The target is the mRNA interferase MqsR from Burkholderiaceae.

Target sequence: MEKRTPHCKLLRIKALIETGKVRLTTSAVVGARQLGFTEREALDVVMSLTDLDFHKSMTTYADHTIWQDVYRPFTVHGDVYLKLTVIDGVLIVSFKER

Starting nanobody, numbered sequentially along the chain: QVKLEESGGGSVQTGGSLRLTCAASGRTDSLLAMGWFRQAPGKEREFVSGINLKGGRSGYADSVKGRFTISRDNAKNTVDLQMNSLKPEDTAIYYCAALLNKLVLTSPRNYDYWGQGTQVTVSS

Predicted complex (target, then binder):
């Protein structure tokens, strides 16, 4: 399923990062490093997002009750595809080149 | 301190071209990126194009991809926006902006310095 509005407010997403309730997937760590970002800088990209970067929200293939917010910012290292999911109060960050 | 000055705005007919130039002066070695934003009457300021000054990567809003080209001239400390195939919806005040240390170029809130703006008018 897809929708054109964020499932989770950026204010909450950023608060989860600030309180350390965040996890980068293994592929996000690798993808960010290949683009030239450290893990800290990958999180700083998320902290710099605005609603102008929002693309869509969609459910996972395996579980239609879990929503993922997709952002497509242009960064200093090029276009990035971010997928942000909150599960059990923890932000899961997927990060790759677009 | 960095100062930005836009030039090259004006009036053209639909299908025309304009080239905007942003000249940066002052402590420009501290800049990470520069971008162009525009604001039409009654609308919010929107991202048009940006360029990483360290690596030269450039990006564009979807509405201008294929029509606009951003470039920089290291010797002149300028960033240009070549605007081709102009449409009436491109009519706006165009602002140059410069960014010190934020990593996302698409948001106006991330930019530290702004030019005064230059008017671009595209008539039918």
């Amino acid at each position: 399923m897809e929708k054109r509005t964020p499932h989770c407010k950026l204010l909450r997403i950023k608060a989860l990062i600030e309180t350390g309730k965040v996890r980068l997937t293994t592929s996000a760590v690798v993808g960010a490093r290949q683009l030239g970002f450290t893990e800290r800088e990958a999180l700083d990209v998320v902290m710099s997002l605005t609603d102008l970067d929002f693309h869509k929200s969609m459910t996972t293939y395996a579980d239609h009750t879990i929503w993922q917010d997709v952002y497509r910012p242009f960064t200093v290292h090029g276009d990035v595809y971010l997928k942000l999911t909150v599960i059990d109060g923890v932000l899961i960050v997927s990060f790759k080149e677009r | 301190q960095v100062k930005l000055e836009e030039s090259g705005g004006g009036s053209v007919q639909t299908g025309g071209s304009l080239r905007l130039t942003c000249a940066a002066s002052g402590r420009t070695d501290s800049l990470l990126a520069m971008g162009w934003f525009r604001q039409a009457p009654g609308k919010e300021r929107e991202f048009v194009s940006g360029i990483n000054l360290k690596g030269g990567r450039s990006g564009y809003a979807d509405s201008v991809k294929g029509r606009f080209t951003i470039s920089r001239d290291n010797a002149k400390n300028t960033v240009d926006l070549q605007m081709n195939s102009l449409k009436p919806e491109d009519t706006a005040i165009y602002y140059c902006a410069a960014l010190l240390n934020k990593l996302v170029l698409t948001s106006p809130r991330n930019y530290d310095y702004w030019g005064q703006g230059t008017q671009v008018t595209v008539s039918s």

All structures and effects on binding described here come from computation, not from measurement.

Q: If the mutation Leu103Ile is made in the binder's CDR3 loop, does predicted binding to the target suffer?

A: Yes, it is predicted to suffer. Both side chains lie against target Phe37, Glu41, Val45 and Val76, and the backbone hydrogen bond to Val76 survives. Elsewhere, binder Asn52, Val104 and Ser107 lose some packing, while binder Thr106 meets target Phe74 and binder Asp62 gains salt bridges to target Arg72 and Arg98. Isoleucine branches closer to the backbone, which may shift the loop. The starting design remains the parent sequence, the best so far and the basis for the next variant.

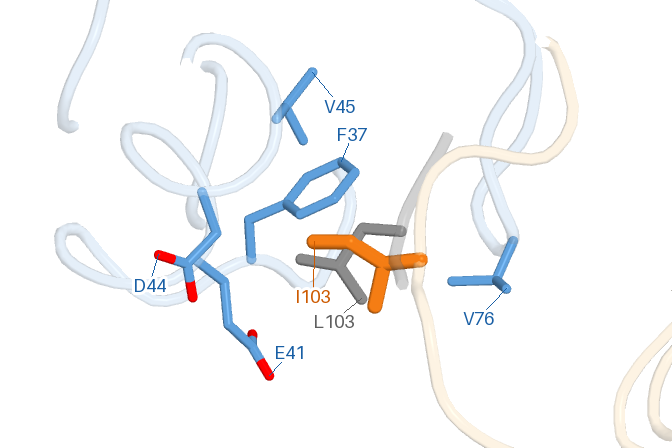
Leu103Ile beside target Phe37, Glu41, Val45 and Val76, with the old side chain gray, the new one orange and target residues blue. Dashes in these pictures mark polar contacts in a single prediction; the description keeps to bonds found in a majority of the models.

Q: True or false: relative to the parent sequence, Leu105Phe in CDR3 is expected to favor binding.

A: False; predicted binding is about the same. Like leucine, phenylalanine rests along target Phe74, Thr75 and Val76 and keeps the backbone hydrogen bond to Phe74. One hydrophobic side chain seems to stand in for another, and the mutation is not kept.

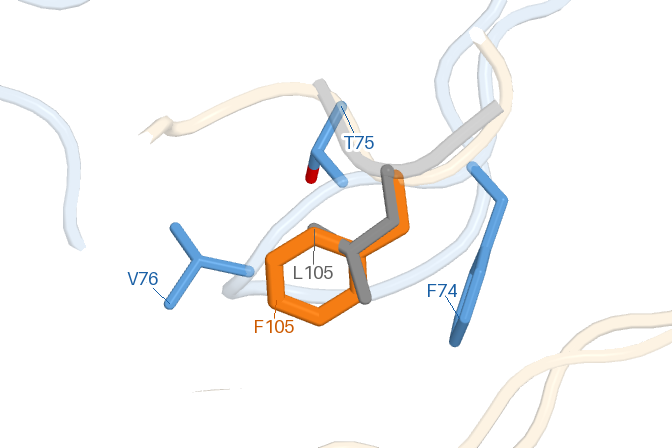
Leu105Phe with target Phe74, Thr75 and Val76.

Q: With Lys102Tyr in CDR3, is binding tightened or loosened?

A: Loosened, going by the prediction. Lysine only grazes target Ser48 and Val76, and tyrosine does no more, so the contacts do not explain the loss. The salt bridges from binder Asp62 appear here too, as in both earlier variants, without any improvement to show for them.

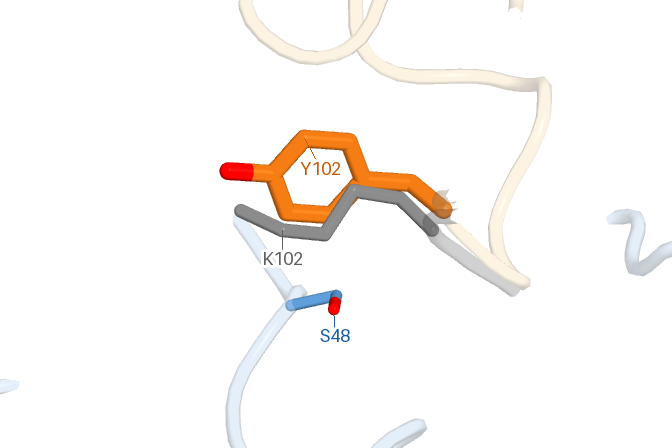
Lys102Tyr with target Ser48.

Q: Is predicted binding gained or reduced with Thr106Ser in CDR3?

A: Gained. Serine keeps threonine's hydrogen bonds to target Asp53 and the backbone of Phe74, and it adds both packing and a bond between backbones at Phe74. Next door, binder Ser107 trades its contact with target Thr50 for a hydrogen bond to Asp53, and the binder's Asp62 salt bridges form again. Removing threonine's methyl group plausibly lets the loop settle closer. This variant becomes the parent sequence.

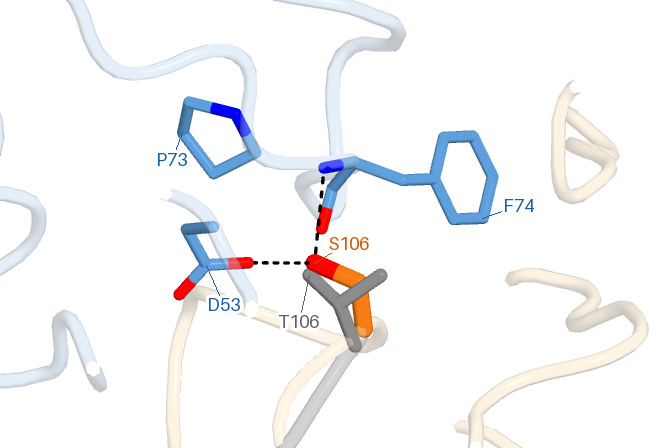
Thr106Ser with target Asp53, Pro73 and Phe74.

Q: Would you label the Leu32Thr variant, in CDR1, a gain, a loss or neutral for binding?

A: Neutral, as modelled. Leucine leans on target Val76, whereas the shorter, more polar threonine makes no lasting contact with the target. That hydrophobic contact therefore appears dispensable. The parent sequence keeps Leu32.

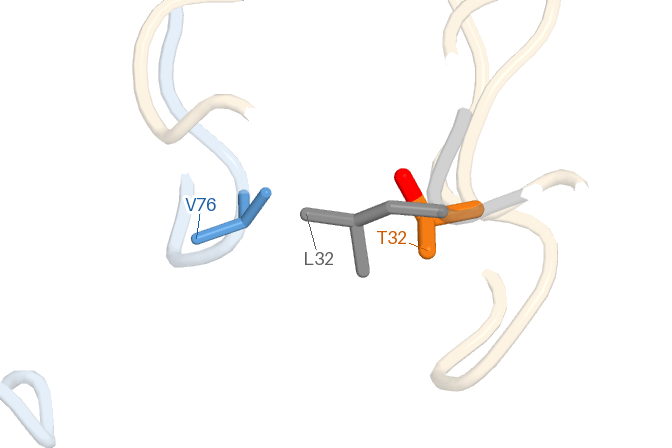
Leu32Thr with target Val76.

Q: What happens to binding if we go with Ser107Leu in CDR3?

A: Predicted binding gets weaker. Leucine touches target Ser48 and Thr50 but cannot supply serine's hydrogen bond to Asp53. Binder Val104 also loses contact with target Ser48 and Pro73, and binder Pro108 with target Leu52. A bulky nonpolar group seems to suit this polar patch poorly and to displace its neighbors.

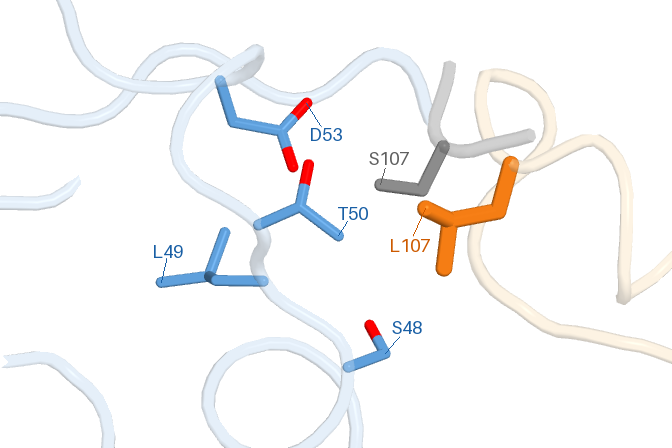
Ser107Leu with target Ser48, Leu49, Thr50 and Asp53.

Q: If Ser107Pro is made instead, does binding suffer?

A: Yes, it is expected to. Proline touches target Thr50 but gives up the bond to Asp53, and binder Ser106 loses its packing and hydrogen bonds with target Phe74. Proline has no hydrogen bond donor and restricts the backbone, which may pull the preceding residue out of place.

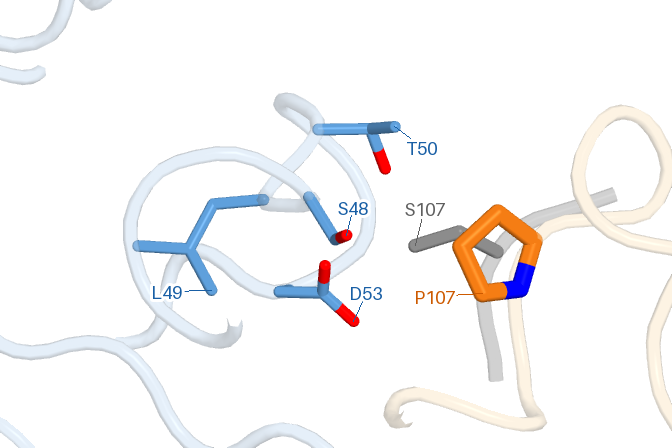
Ser107Pro with target Ser48, Leu49, Thr50 and Asp53.

Q: True or false: compared with the parent sequence, Ser107His favors binding.

A: False; computed binding is essentially unaffected. Histidine keeps the hydrogen bond to target Asp53, adds one to the backbone of Ser48, and lies against Leu49, Thr50 and Asp53. However, binder Ser106 loses its bond to target Asp53 and its packing with Phe74, and binder Val104 leaves target Ser48. These changes seem to cancel, suggesting that a larger residue is tolerated here if it can hydrogen bond. Ser107 stays.

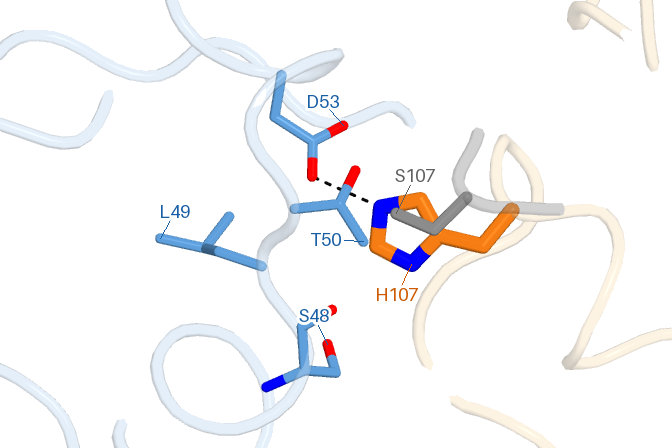
Ser107His with target Ser48, Leu49, Thr50 and Asp53.

Q: Now that the parent sequence carries Ser106, does Leu105Phe tighten or loosen binding?

A: It loosens it, by the look of the prediction. The ring keeps leucine's contacts with target Phe74, Thr75 and Val76, but binder Ser106 loses the bond between its backbone and that of target Phe74. A new salt bridge from binder Lys65 to target Asp79 and a hydrogen bond from binder Ser107 to target Thr50 do not compensate. The same mutation is neutral beside Thr106, so a more closely seated loop may have less room for the ring.

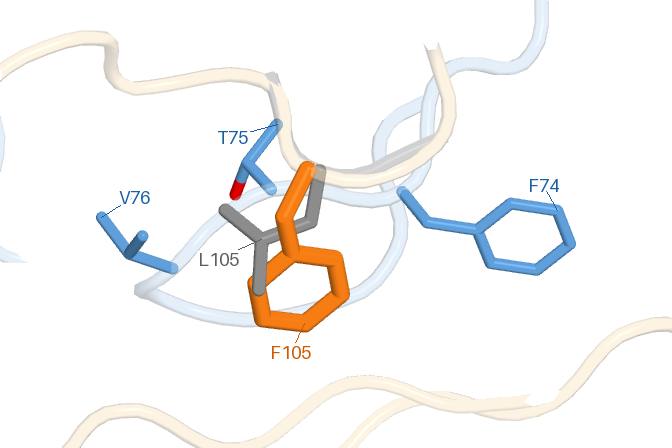
Leu105Phe with target Phe74, Thr75 and Val76.

Q: Is binding gained or reduced with Arg109Trp in CDR3?

A: Neither; it is predicted to be roughly unchanged. Both residues contact target Thr50, and tryptophan removes a positive charge close to target Lys14. That relief may be offset by the loss of the hydrogen bond from binder Ser107 to target Asp53. The mutation is not carried forward.

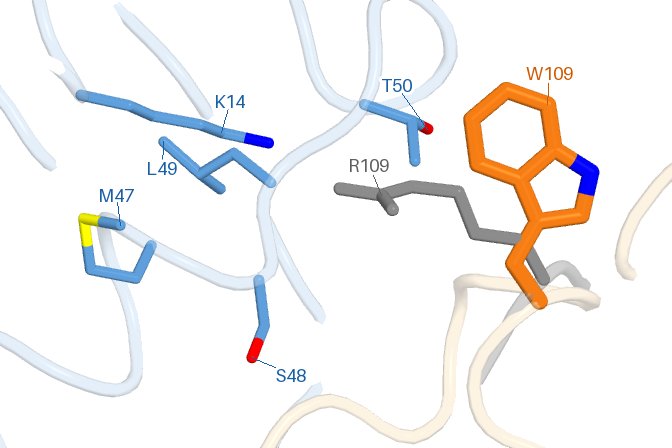
Arg109Trp with target Lys14 and Met47 through Thr50.

Q: Is the Leu103Phe variant, in CDR3, a gain, a loss or neutral?

A: A predicted loss. Phenylalanine retains target Glu41, Val45 and Val76, including the backbone bond to Val76, but exchanges Phe37 for Asp44. New hydrogen bonds from binder Ser107 to target Thr50 and from binder Asn110 to the target's Ser48 backbone do not rescue it. Together with the isoleucine result, this suggests that the site needs leucine's shape as well as a hydrophobic surface.

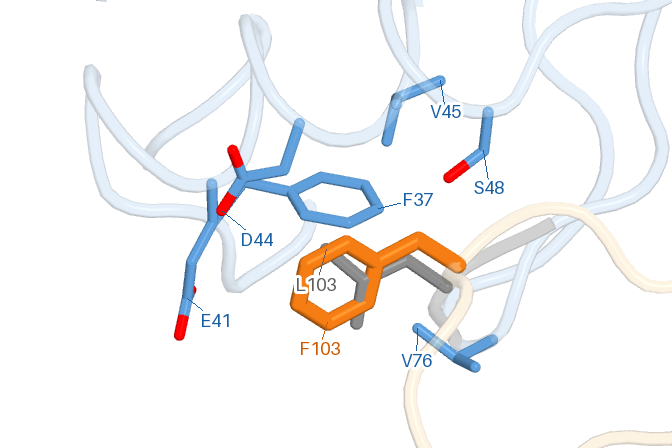
Leu103Phe with target Phe37, Glu41, Asp44, Val45, Ser48 and Val76.

Q: What happens to binding with Leu105Gln in CDR3?

A: Modelled binding weakens. Glutamine preserves the contacts with target Phe74, Thr75 and Val76, and even adds a hydrogen bond to the backbone of Thr75. A likely reason for the loss is that taking a polar amide out of water costs more than the new bond repays.

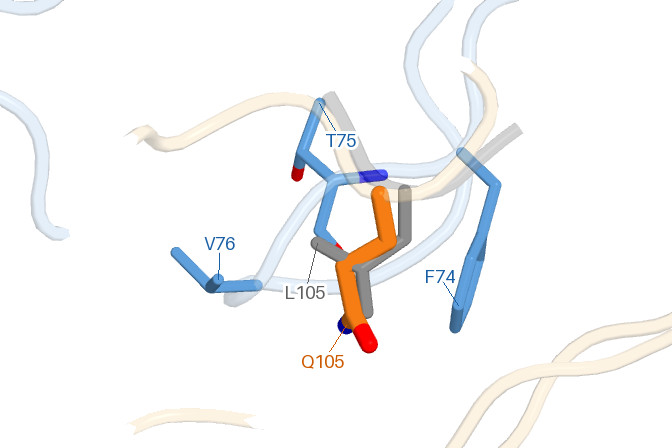
Leu105Gln with target Phe74, Thr75 and Val76.

Q: If Leu32Tyr is made in CDR1, does binding suffer?

A: Yes, according to the prediction. Tyrosine rests against target Val76 just as leucine does, so the contacts offer no explanation. Since the smaller threonine is tolerated, the bulk of the ring may be the trouble.

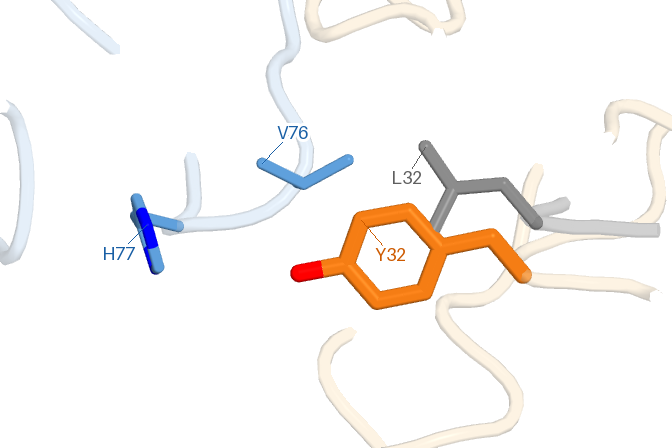
Leu32Tyr with target Val76 and His77.

Q: True or false: relative to the parent sequence, Gly50Asn in CDR2 favors binding.

A: False; it is predicted to disfavor binding strongly. Glycine hardly reaches target Phe74. Asparagine presses against that ring, while the binder's framework residue Phe47 loses contact with it. Among other shifts, binder Ser107 loses its bond to target Asp53. Glycine probably leaves a space that Phe74 needs, and filling it replaces an aromatic partner with a polar one.

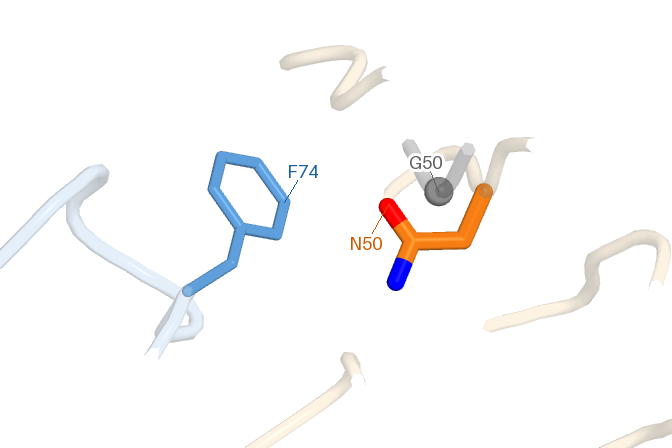
Gly50Asn with target Phe74.

Q: With Leu105Arg in CDR3, is binding tightened or loosened?

A: Greatly loosened, as computed. Arginine still lies along target Phe74, Thr75 and Val76 with the backbone bond intact. Binder Asn52 gains a bond to the target's Thr75 backbone, but binder Leu32 parts from target Val76 and binder Ser107 from target Asp53. Burying a charge in this largely nonpolar spot probably costs even more than burying glutamine's amide.

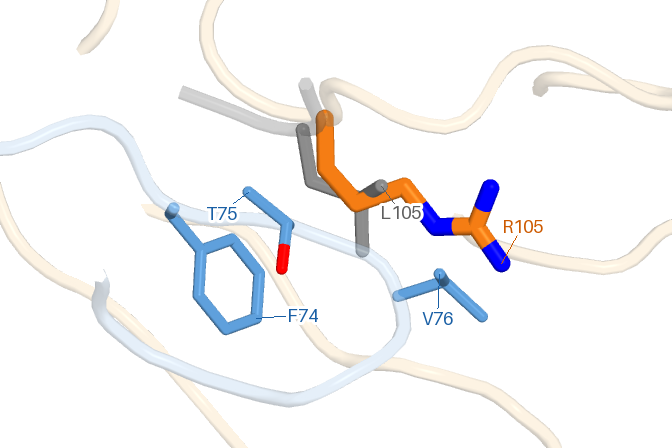
Leu105Arg with target Phe74, Thr75 and Val76.

Q: Is binding gained or reduced with Ser106Gly in CDR3?

A: Gained, in the prediction. Glycine gives up serine's hydrogen bonds to target Asp53 and Phe74, and now only brushes Phe74. The binder's Asp62 salt bridges disappear, as does the close approach of like charges between binder Lys65 and target Arg98. In return, binder Lys102 meets target Ser48, and binder Leu103 reaches target Asp44 and bonds through its backbone to Ser48. Glycine's small size and flexibility may let the preceding residues fit better against the target's helix. This variant becomes the parent sequence.

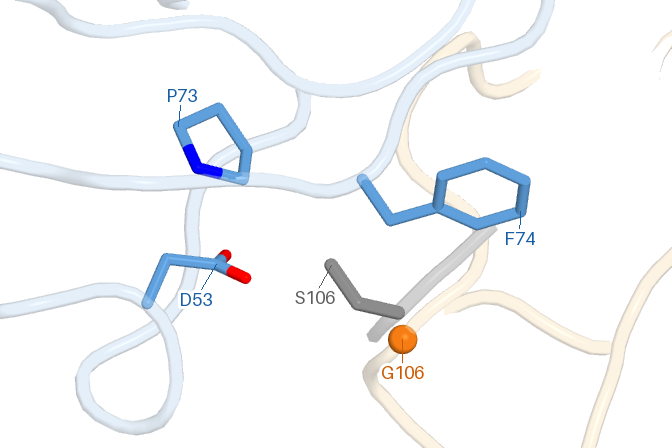
Ser106Gly with target Asp53, Pro73 and Phe74.

Q: Should the Val104Tyr variant, in CDR3, be labelled a gain, a loss or neutral?

A: A large predicted loss. Valine nestles among target Val45, Ser48 and Pro73. Tyrosine keeps Ser48 and Pro73 and hydrogen bonds to Asp53, but leaves Val45. Binder Lys102 also loses target Ser48, and binder Leu103 loses target Asp44 and Val45. The large ring appears to pry the loop off the helix, and the return of the binder's Asp62 salt bridges does not make up for it.

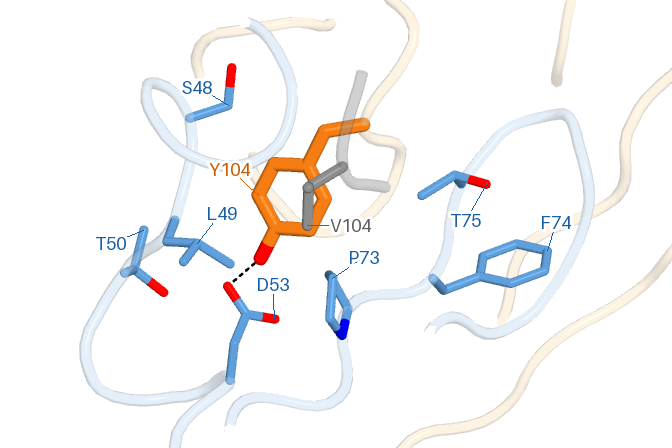
Val104Tyr with target residues including Ser48, Asp53 and Pro73.

Q: What happens to binding if we go with Arg57His in CDR2?

A: Very little; predicted binding is roughly unchanged. Histidine stays against target His77 but lacks arginine's hydrogen bond to that residue's backbone and its contact with Gly78. Meanwhile, binder Leu103 picks up target Phe37. The lost contacts seem either minor or compensated, and the parent sequence keeps Arg57.

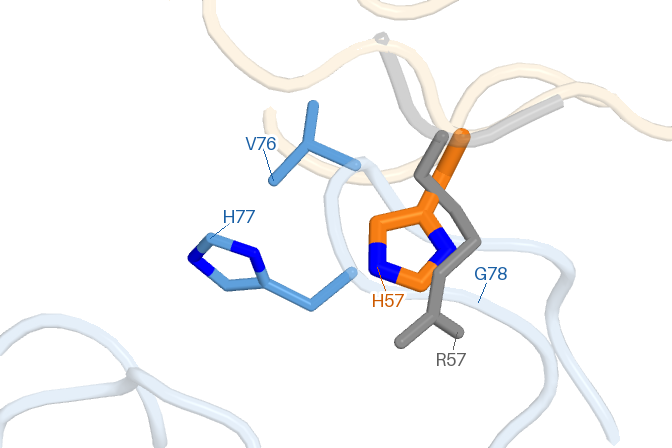
Arg57His with target Val76, His77 and Gly78.

The best design overall differs from the start only by Thr106Gly, reached by way of serine. Its predicted binding is far better than that of the starting nanobody, and its interface is modelled with confidence.

Final sequence: QVKLEESGGGSVQTGGSLRLTCAASGRTDSLLAMGWFRQAPGKEREFVSGINLKGGRSGYADSVKGRFTISRDNAKNTVDLQMNSLKPEDTAIYYCAALLNKLVLGSPRNYDYWGQGTQVTVSS

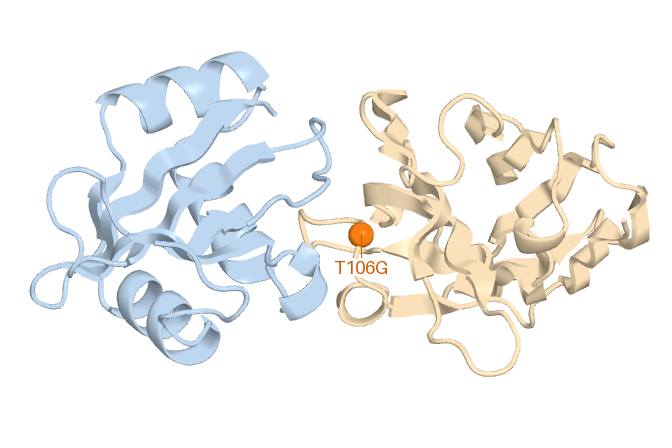
The whole final complex, with the target pale blue, the binder pale orange and the Thr106Gly site marked by orange spheres.

Against this target, the predictions favor a CDR3 that sets Leu103, Val104 and Leu105 against the target's helix from Glu41 to Ser48 and its loop from Pro73 to Val76, with backbone hydrogen bonds to target Phe74 and Val76. They prefer leucine to isoleucine or phenylalanine at binder position 103, compact valine to tyrosine at 104, and leucine at 105, where a ring is at best neutral, an amide is harmful and arginine is much worse. Smaller is better at binder position 106, and glycine is favored at 50, apparently leaving target Phe74 room to meet binder Phe47.

Around this core, the predictions favor a hydrogen bonding residue such as serine or histidine at binder position 107, rather than leucine or proline. The binder tolerates threonine at 32, histidine at 57 and tryptophan at 109, but tyrosine at 32 or 102 is best avoided. Above all, the predictions disfavor extra hydrogen bonds or salt bridges that come at the expense of the hydrophobic core's fit.